# Antibody replacements against ribosomal protein uL24

The target is large ribosomal subunit protein uL24: MLRNKPQPARHWLDLAPGDPVVVIAGKDKGKTGEVLRTIPEKHKIVVKGVNILKRHTKAGRSRGGVSVAQGGVVDFEAPLDYSNVMLVCPSCSRPTRTKHIILESGARALVCRHCDEPYERVRKTEAQ

The starting antibody Fv has heavy (HC) and light (LC) chains, each numbered sequentially: VH: QVQLQESGPGLVKPSETLSLTCTVSGFSVGDDDLHWVRQAPGKGLEWLGVIDVDGDTDYNTPFTSRLTISVDTSKNQFSLKLSSVTAADTAVYYCAREHRVGLDHWGQGTLVTVSS VL: EIVLTQSPDFQSVTPKEKVTITCRASQSVLKSLHWYQQKPDQSPKLLIKHVTTLASGIPSRFSGSGSGTDFTLTINSLEAEDAATYYCQQLLSFSFTFGQGTKLEIK

The predicted pose of the binder on its target:
Amino acid sequence: MLRNKPQPARHWLDLAPGDPVVVIAGKDKGKTGEVLRTIPEKHKIVVKGVNILKRHTKAGRSRGGVSVAQGGVVDFEAPLDYSNVMLVCPSCSRPTRTKHIILESGARALVCRHCDEPYERVRKTEAQ
Amino acid sequence: QVQLQESGPGLVKPSETLSLTCTVSGFSVGDDDLHWVRQAPGKGLEWLGVIDVDGDTDYNTPFTSRLTISVDTSKNQFSLKLSSVTAADTAVYYCAREHRVGLDHWGQGTLVTVSS
Amino acid sequence: EIVLTQSPDFQSVTPKEKVTITCRASQSVLKSLHWYQQKPDQSPKLLIKHVTTLASGIPSRFSGSGSGTDFTLTINSLEAEDAATYYCQQLLSFSFTFGQGTKLEIK
């Protein structure tokens, strides 16, 4: 029985916006994408181009008695479970779980389990 | 220095289990991911599966019900068992090491023929 | 499953020529794409890792490029010893796959 709903915060969320991930389970298995955001309290993550659903946008209304209908169907990335994705290490390009180490400075760091390189997130301005 | 060597029977009867061992030297089996790959005569490479440093396995989809990869750290070996073989399983079998990136060292390969 | 399709299947080449082999993935493999060389009657050998990085001992005439779904192996000045079959491999999906191979022969 789960007595503590925020248990994910105790295990650190190893994923952050900008991280490359691959889907390892479910209907989108094998797809890759960039993390757009995380939803730690629900154990969910939003990945660009993955778990695409449709929603209807609201029609607009005019004031003064003339109705102008404006609406549409848009695609959006719906949240998916953290357990359905895995980080793709930028150094070795393998899907991997990370591990924590203590640096010589005493700080904690994330490293790739395959290549033991410190995980370095891609900066958007340099990635152009 | 880094060497991998496959060993096992060269002939296996249909419906039986193909069993191979890879003996490694120059590294410990627990330090790197370890793969099995096969190549049917005249054909391309076919990935079979991997066992990682944590002992977790991942198998190519057609083989998930028949393939077992295991490690014996005391002998510095890892093994392949493929059950219920048919003539379609006749191939050269390779073991290979994944150190950081890619399959950087391969065994010499061993031909296994499945025949009555 | 991610399918890797190489082109061409076979190419007869002359020494000193530039040779280009392509690998197309059925869906993005990001940069998780590696190249292997297999000479007749030999085990495969890692040639290029992580799309562009030459493996240890590989001559600089070999190069790789691409990302996502489209990848290229280039041999800038072919040597006779480069006659071999070349395979691309993705290590991103958990059912890792090889391309079908590209065989190079010397004219």

Every structure and binding outcome here comes from computation, not experiment.

## Light-chain contacts and the heavy-chain rim

LC Ser32 hydrogen-bonds to the backbone of target Ser93, and LC Phe96 rests against target Arg94. Should I prioritize LC Ser32 to Gly with LC Phe96 to Gln?

No, predicted binding falls, and no reliable complex emerges. Losing either the hydroxyl or the aromatic ring could be responsible.

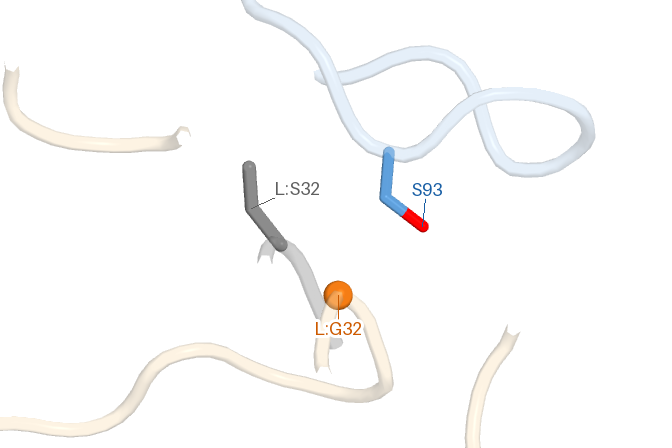
LC Ser32 to Gly beside target Ser93, with the old side chain gray, the new residue orange and the target blue. Each close-up shows one of several predicted models, with close polar atoms joined by dashes; the text counts only contacts that most of the models share.

HC His99 has no stable target contact. Would dropping HC His99 to Tyr from the panel mean missing a better binder?

Yes, it is predicted to bind better, and it joins the parent sequence. The tyrosine makes no stable contact either, but HC Arg100 now meets target Asp116, and LC His50 bonds to the backbone of target Cys92. The benefit may be indirect, through loop shape.

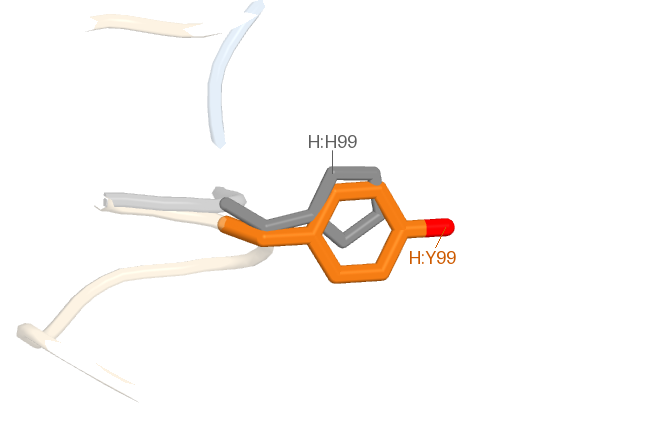
HC His99 to Tyr, with the old binder laid onto the new pose and no target residue close enough to draw.

HC Asp56 also lacks a steady partner. Does HC Asp56 to Ile push affinity up or down?

Neither direction, by prediction, so the parent sequence stays. Isoleucine lies against target Arg97, while HC Arg100 loses its backbone bond to target His114 and its packing against Asp116. Gain and loss may cancel.

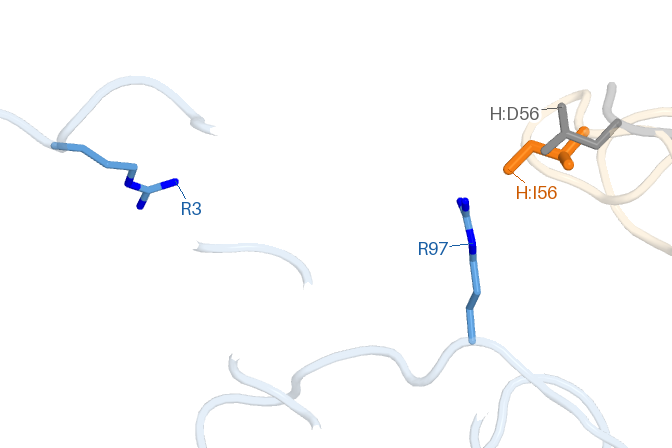
HC Asp56 to Ile near target Arg3 and Arg97.

## The hydrophobic patch and the loop around target Ser93

HC Val53 grazes target Arg113, and LC Leu92 nestles among target Val22, Thr32, Val88 and Pro95. Is the effect of HC Val53 to Leu with LC Leu92 to Arg positive, negative or null?

Strongly negative in the prediction, with no dependable pose. A charge probably suits this largely nonpolar patch poorly, although the step does not separate the two replacements.

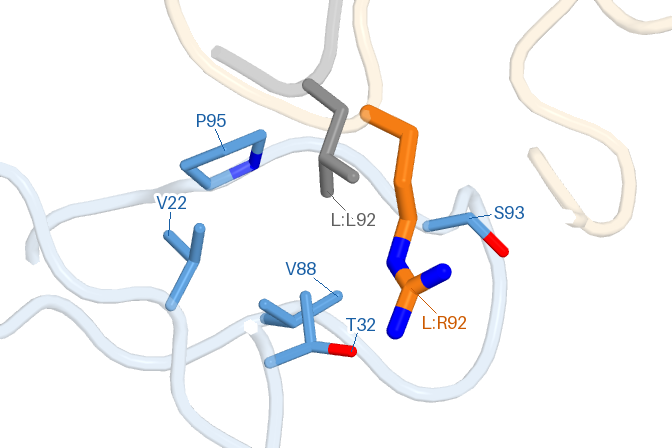
LC Leu92 to Arg among target Val22, Thr32, Val88 and Pro95.

LC Ser32 both touches and hydrogen-bonds to target Ser93. Does LC Ser32 to Ala deserve priority?

No, expected binding falls sharply, and the binder's placement becomes uncertain. Alanine removes only the hydroxyl, which suggests that this small polar group matters here.

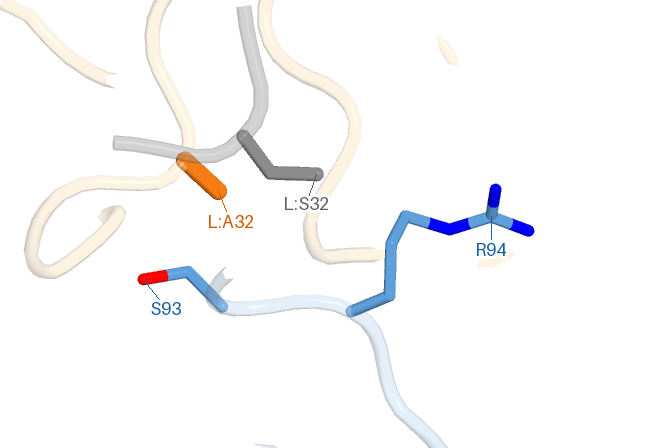
LC Ser32 to Ala beside target Ser93 and Arg94.

HC Asp56 has no regular contact, whereas LC Leu92 covers the patch around target Val88. If I drop HC Asp56 to Arg with LC Leu92 to Ile, do I miss a better binder?

No, predicted binding declines steeply, leaving no trustworthy pose. Isoleucine branches closer to the backbone and may fit badly, or the arginine may repel nearby target Arg97.

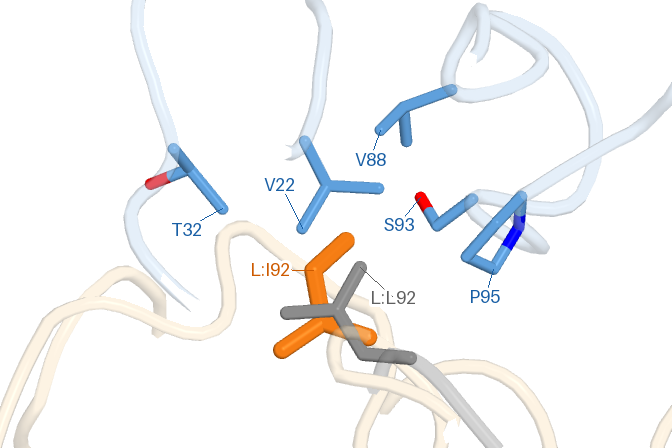
LC Leu92 to Ile among target Val22, Thr32, Val88 and Pro95.

LC His50 leans on target Cys92 and hydrogen-bonds to target Ser93 and the backbone of Ser91 and Cys92. Which way does LC His50 to Phe move affinity?

Far down, as modelled, and no convincing complex forms. Phenylalanine's larger ring cannot make those bonds and may sit awkwardly against the polar loop.

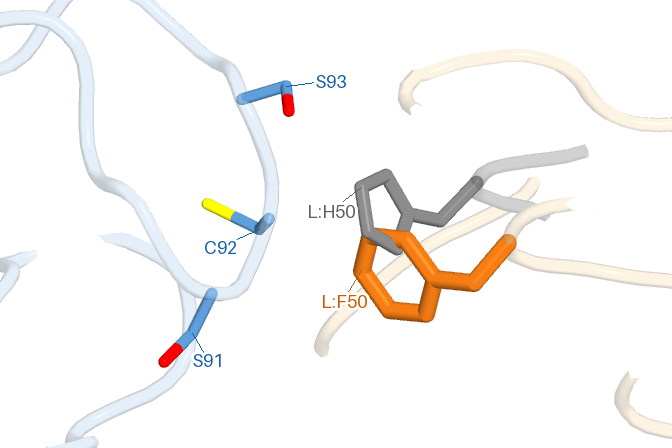
LC His50 to Phe beside target Ser91, Cys92 and Ser93.

HC Asp56 still lacks a partner, and LC His50 still bonds to target Ser91, Cys92 and Ser93. Is HC Asp56 to Ile with LC His50 to Ile positive, negative or null for affinity?

Positive, by prediction, and both enter the parent sequence. HC Ile56 brushes target Arg97, and LC Ile50 rests on target Cys92. LC Lys31 gains hydrogen bonds to target Ser91 and Ser93, and LC Leu30 reaches that same Ser93, while HC Arg100, LC Gln27 and LC Ser32 each lose a hydrogen bond.

Since HC Ile56 alone changes little, LC Ile50 probably makes the difference. Unlike a bulky ring, it may let its neighbors settle into substitute bonds.

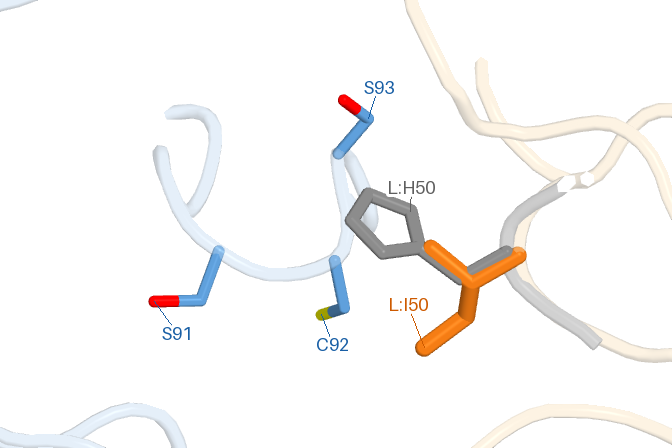
LC His50 to Ile beside target Ser91, Cys92 and Ser93.

## CDR-H3 and the light-chain loops

HC Arg100 forms a salt bridge with target Asp116, and LC Ile50 contacts target Cys92. Should I prioritize HC Arg100 to Leu with LC Ile50 to Tyr?

No, computed binding drops greatly, and the pose is unresolved. Leucine cannot keep the charge pair, and tyrosine may crowd the loop, so either could be the cause.

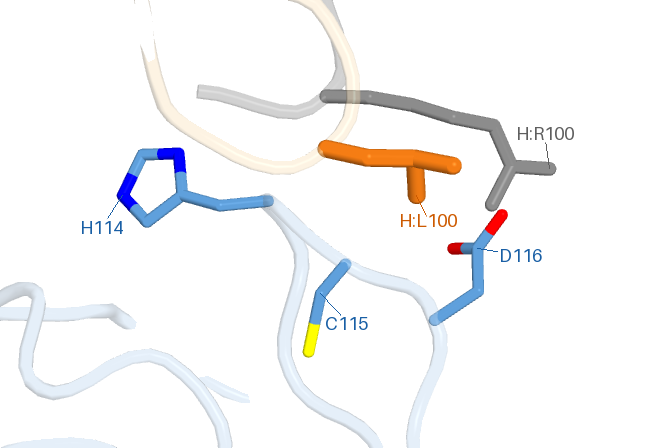
HC Arg100 to Leu near target His114, Cys115 and Asp116.

LC Ile50 sits against target Cys92, and the backbone of LC Phe94 bonds to target Lys29. Would I miss a better binder by dropping LC Ile50 to His with LC Phe94 to Ser?

Yes, modelled binding improves, and the parent sequence takes both. LC Ser94 keeps the backbone bond, and LC His50 touches target Cys92 and bonds to Ser93 again. LC Gln27 and LC Ser32 recover their bonds, and HC Asp54 pairs with target Arg113, while the recently gained contacts of LC Leu30 and LC Lys31 disappear.

Only LC Ser94 distinguishes this design from the earlier neutral HC Ile56 variant, so serine likely helps, although its own contact does not explain why.

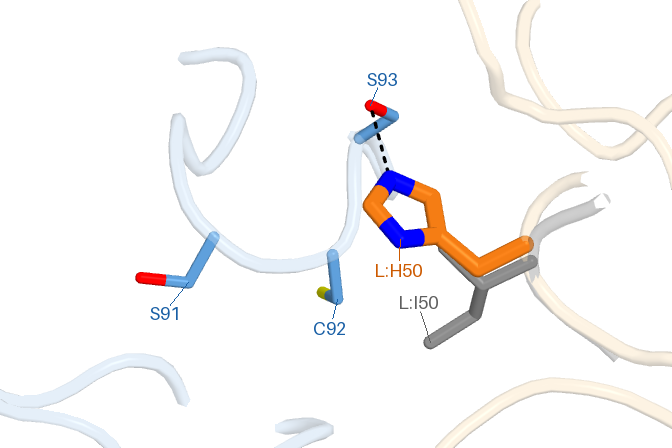
LC Ile50 to His beside target Ser91, Cys92 and Ser93.

LC Ser32 bonds to target Ser93, and LC Leu91 skims target Arg94 and Pro95. Does LC Ser32 to Lys with LC Leu91 to Arg raise or lower affinity?

It lowers predicted affinity greatly, with no credible pose. Two long, positive side chains near target Arg94 could bring both crowding and repulsion.

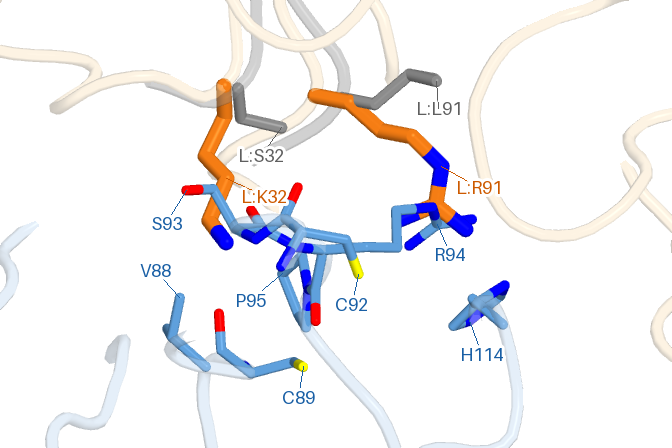
LC Ser32 to Lys and LC Leu91 to Arg, laid onto the earlier pose near target Ser93, Arg94 and Pro95.

LC Leu92 remains against target Val22, Thr32, Val88 and Pro95. Is the effect of LC Leu92 to Glu positive, negative or null?

The computed effect is strongly negative, and the binder cannot be placed reliably. This single replacement suggests that the patch cannot repay the cost of stripping water from a carboxylate.

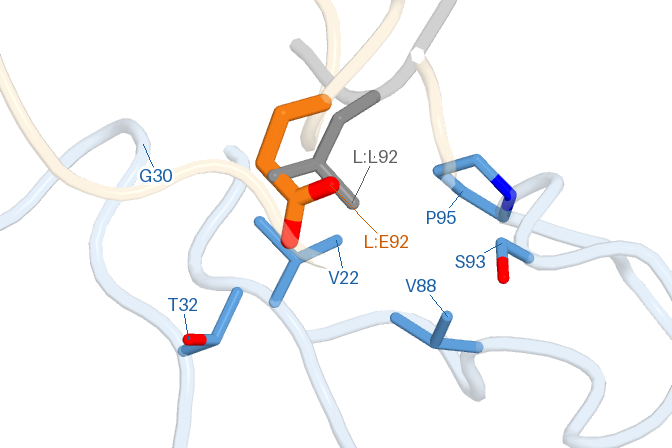
LC Leu92 to Glu, laid onto the earlier pose among target Val22, Thr32, Val88 and Pro95.

## CDR-H1 and the center of the interface

HC Gly30 has no lasting contact, and HC Val101 presses on target Cys92. Should HC Gly30 to Ser with HC Val101 to Pro be a priority?

Not particularly: predicted binding is about the same, and the parent sequence stays. Serine finds no partner, proline keeps the contact, and HC Arg100 loses a bond to the backbone of target Cys115. Proline seems to offer a compact nonpolar surface much like valine's.

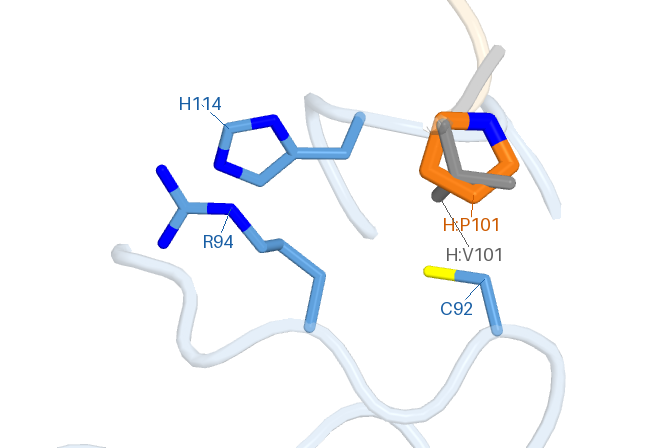
HC Val101 to Pro near target Cys92, Arg94 and His114.

HC Gly30 remains unengaged, and LC Leu92 occupies the hydrophobic patch. Would leaving out HC Gly30 to Ser with LC Leu92 to Ile cost me a better binder?

No, expected binding declines greatly. Serine again has no partner, and isoleucine touches the same patch. LC Leu30 gains target Val88, but HC Asp54 loses target Arg113 and LC Gln27 loses target Gly30. Both variants carrying LC Ile92 fare badly, hinting that leucine's shape matters, though neither isolates it.

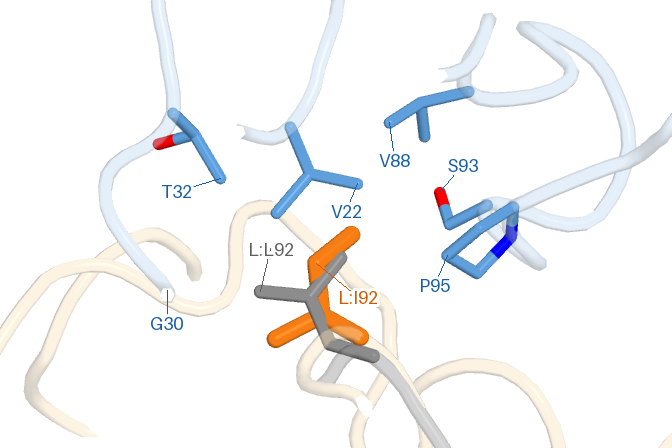
LC Leu92 to Ile among target Val22, Gly30, Thr32, Val88 and Pro95.

HC Glu98 forms a salt bridge with target Arg94, while HC Arg100 pairs with target Asp116 and bonds to the backbone of His114 and Cys115. Does HC Glu98 to Leu with HC Arg100 to Ile send affinity up or down?

Far down, by prediction. HC Leu98 lies against target Arg94, and HC Ile100 bonds to that arginine through its backbone and touches target Cys115. The pose shifts: HC Asp52 and HC Asp54 lose target Arg97, and LC Leu30 trades target Thr32 for Val88. Nonpolar packing apparently cannot replace the charge network.

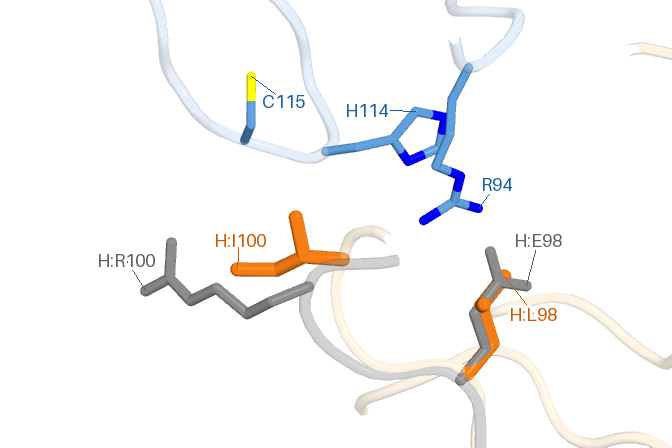
HC Arg100 to Ile and HC Glu98 to Leu near target Arg94, His114 and Cys115, with the old binder laid onto the new pose.

LC Ser32 lies against target Ser93, bonded to its backbone. Is LC Ser32 to Ile positive, negative or null for affinity?

Strongly negative, as computed, with no well-defined complex. Isoleucine adds bulk, but small alanine also fares badly, so the missing hydroxyl is the likelier common cause.

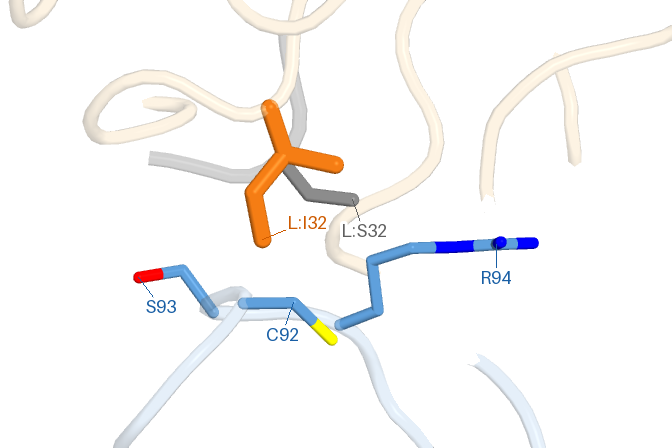
LC Ser32 to Ile beside target Cys92, Ser93 and Arg94.

## The whole interface

The best design carries HC Asp56 to Ile, HC His99 to Tyr and LC Phe94 to Ser: VH: QVQLQESGPGLVKPSETLSLTCTVSGFSVGDDDLHWVRQAPGKGLEWLGVIDVDGITDYNTPFTSRLTISVDTSKNQFSLKLSSVTAADTAVYYCAREYRVGLDHWGQGTLVTVSS VL: EIVLTQSPDFQSVTPKEKVTITCRASQSVLKSLHWYQQKPDQSPKLLIKHVTTLASGIPSRFSGSGSGTDFTLTINSLEAEDAATYYCQQLLSSSFTFGQGTKLEIK

It is predicted to bind far better than the start, with moderate confidence in its interface.

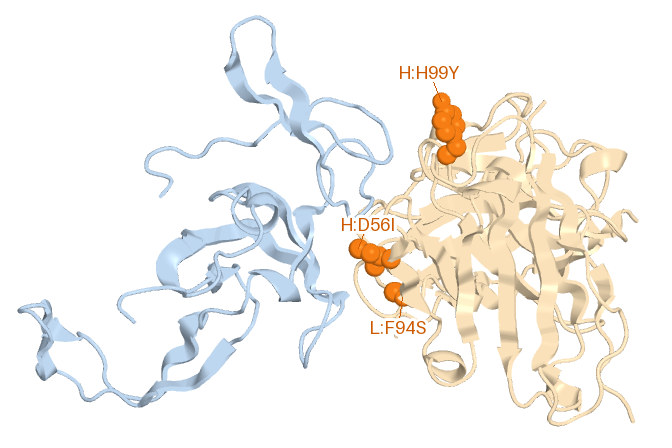
The final complex, with the target pale blue, the binder pale orange and side chains that differ from the start as orange spheres.

The predictions favor a heavy chain that complements the target's charges. HC Asp33 and Glu98 meet target Arg94, HC Asp52 and Asp54 meet target Arg97, HC Asp54 also reaches target Arg113, and HC Arg100 pairs with target Asp116. HC Tyr99 appears to help indirectly, and a compact side chain at HC position 101 suits target Cys92.

On the light chain, they favor LC Leu92 on the hydrophobic patch, the small, polar LC Ser32 beside target Ser93, and serine at LC position 94, with LC Phe96 retained against target Arg94. LC position 50 accepts histidine or isoleucine. They argue against larger aromatic rings there, against charge or isoleucine at LC position 92, against replacing LC Ser32, and against making HC Glu98 and Arg100 both nonpolar.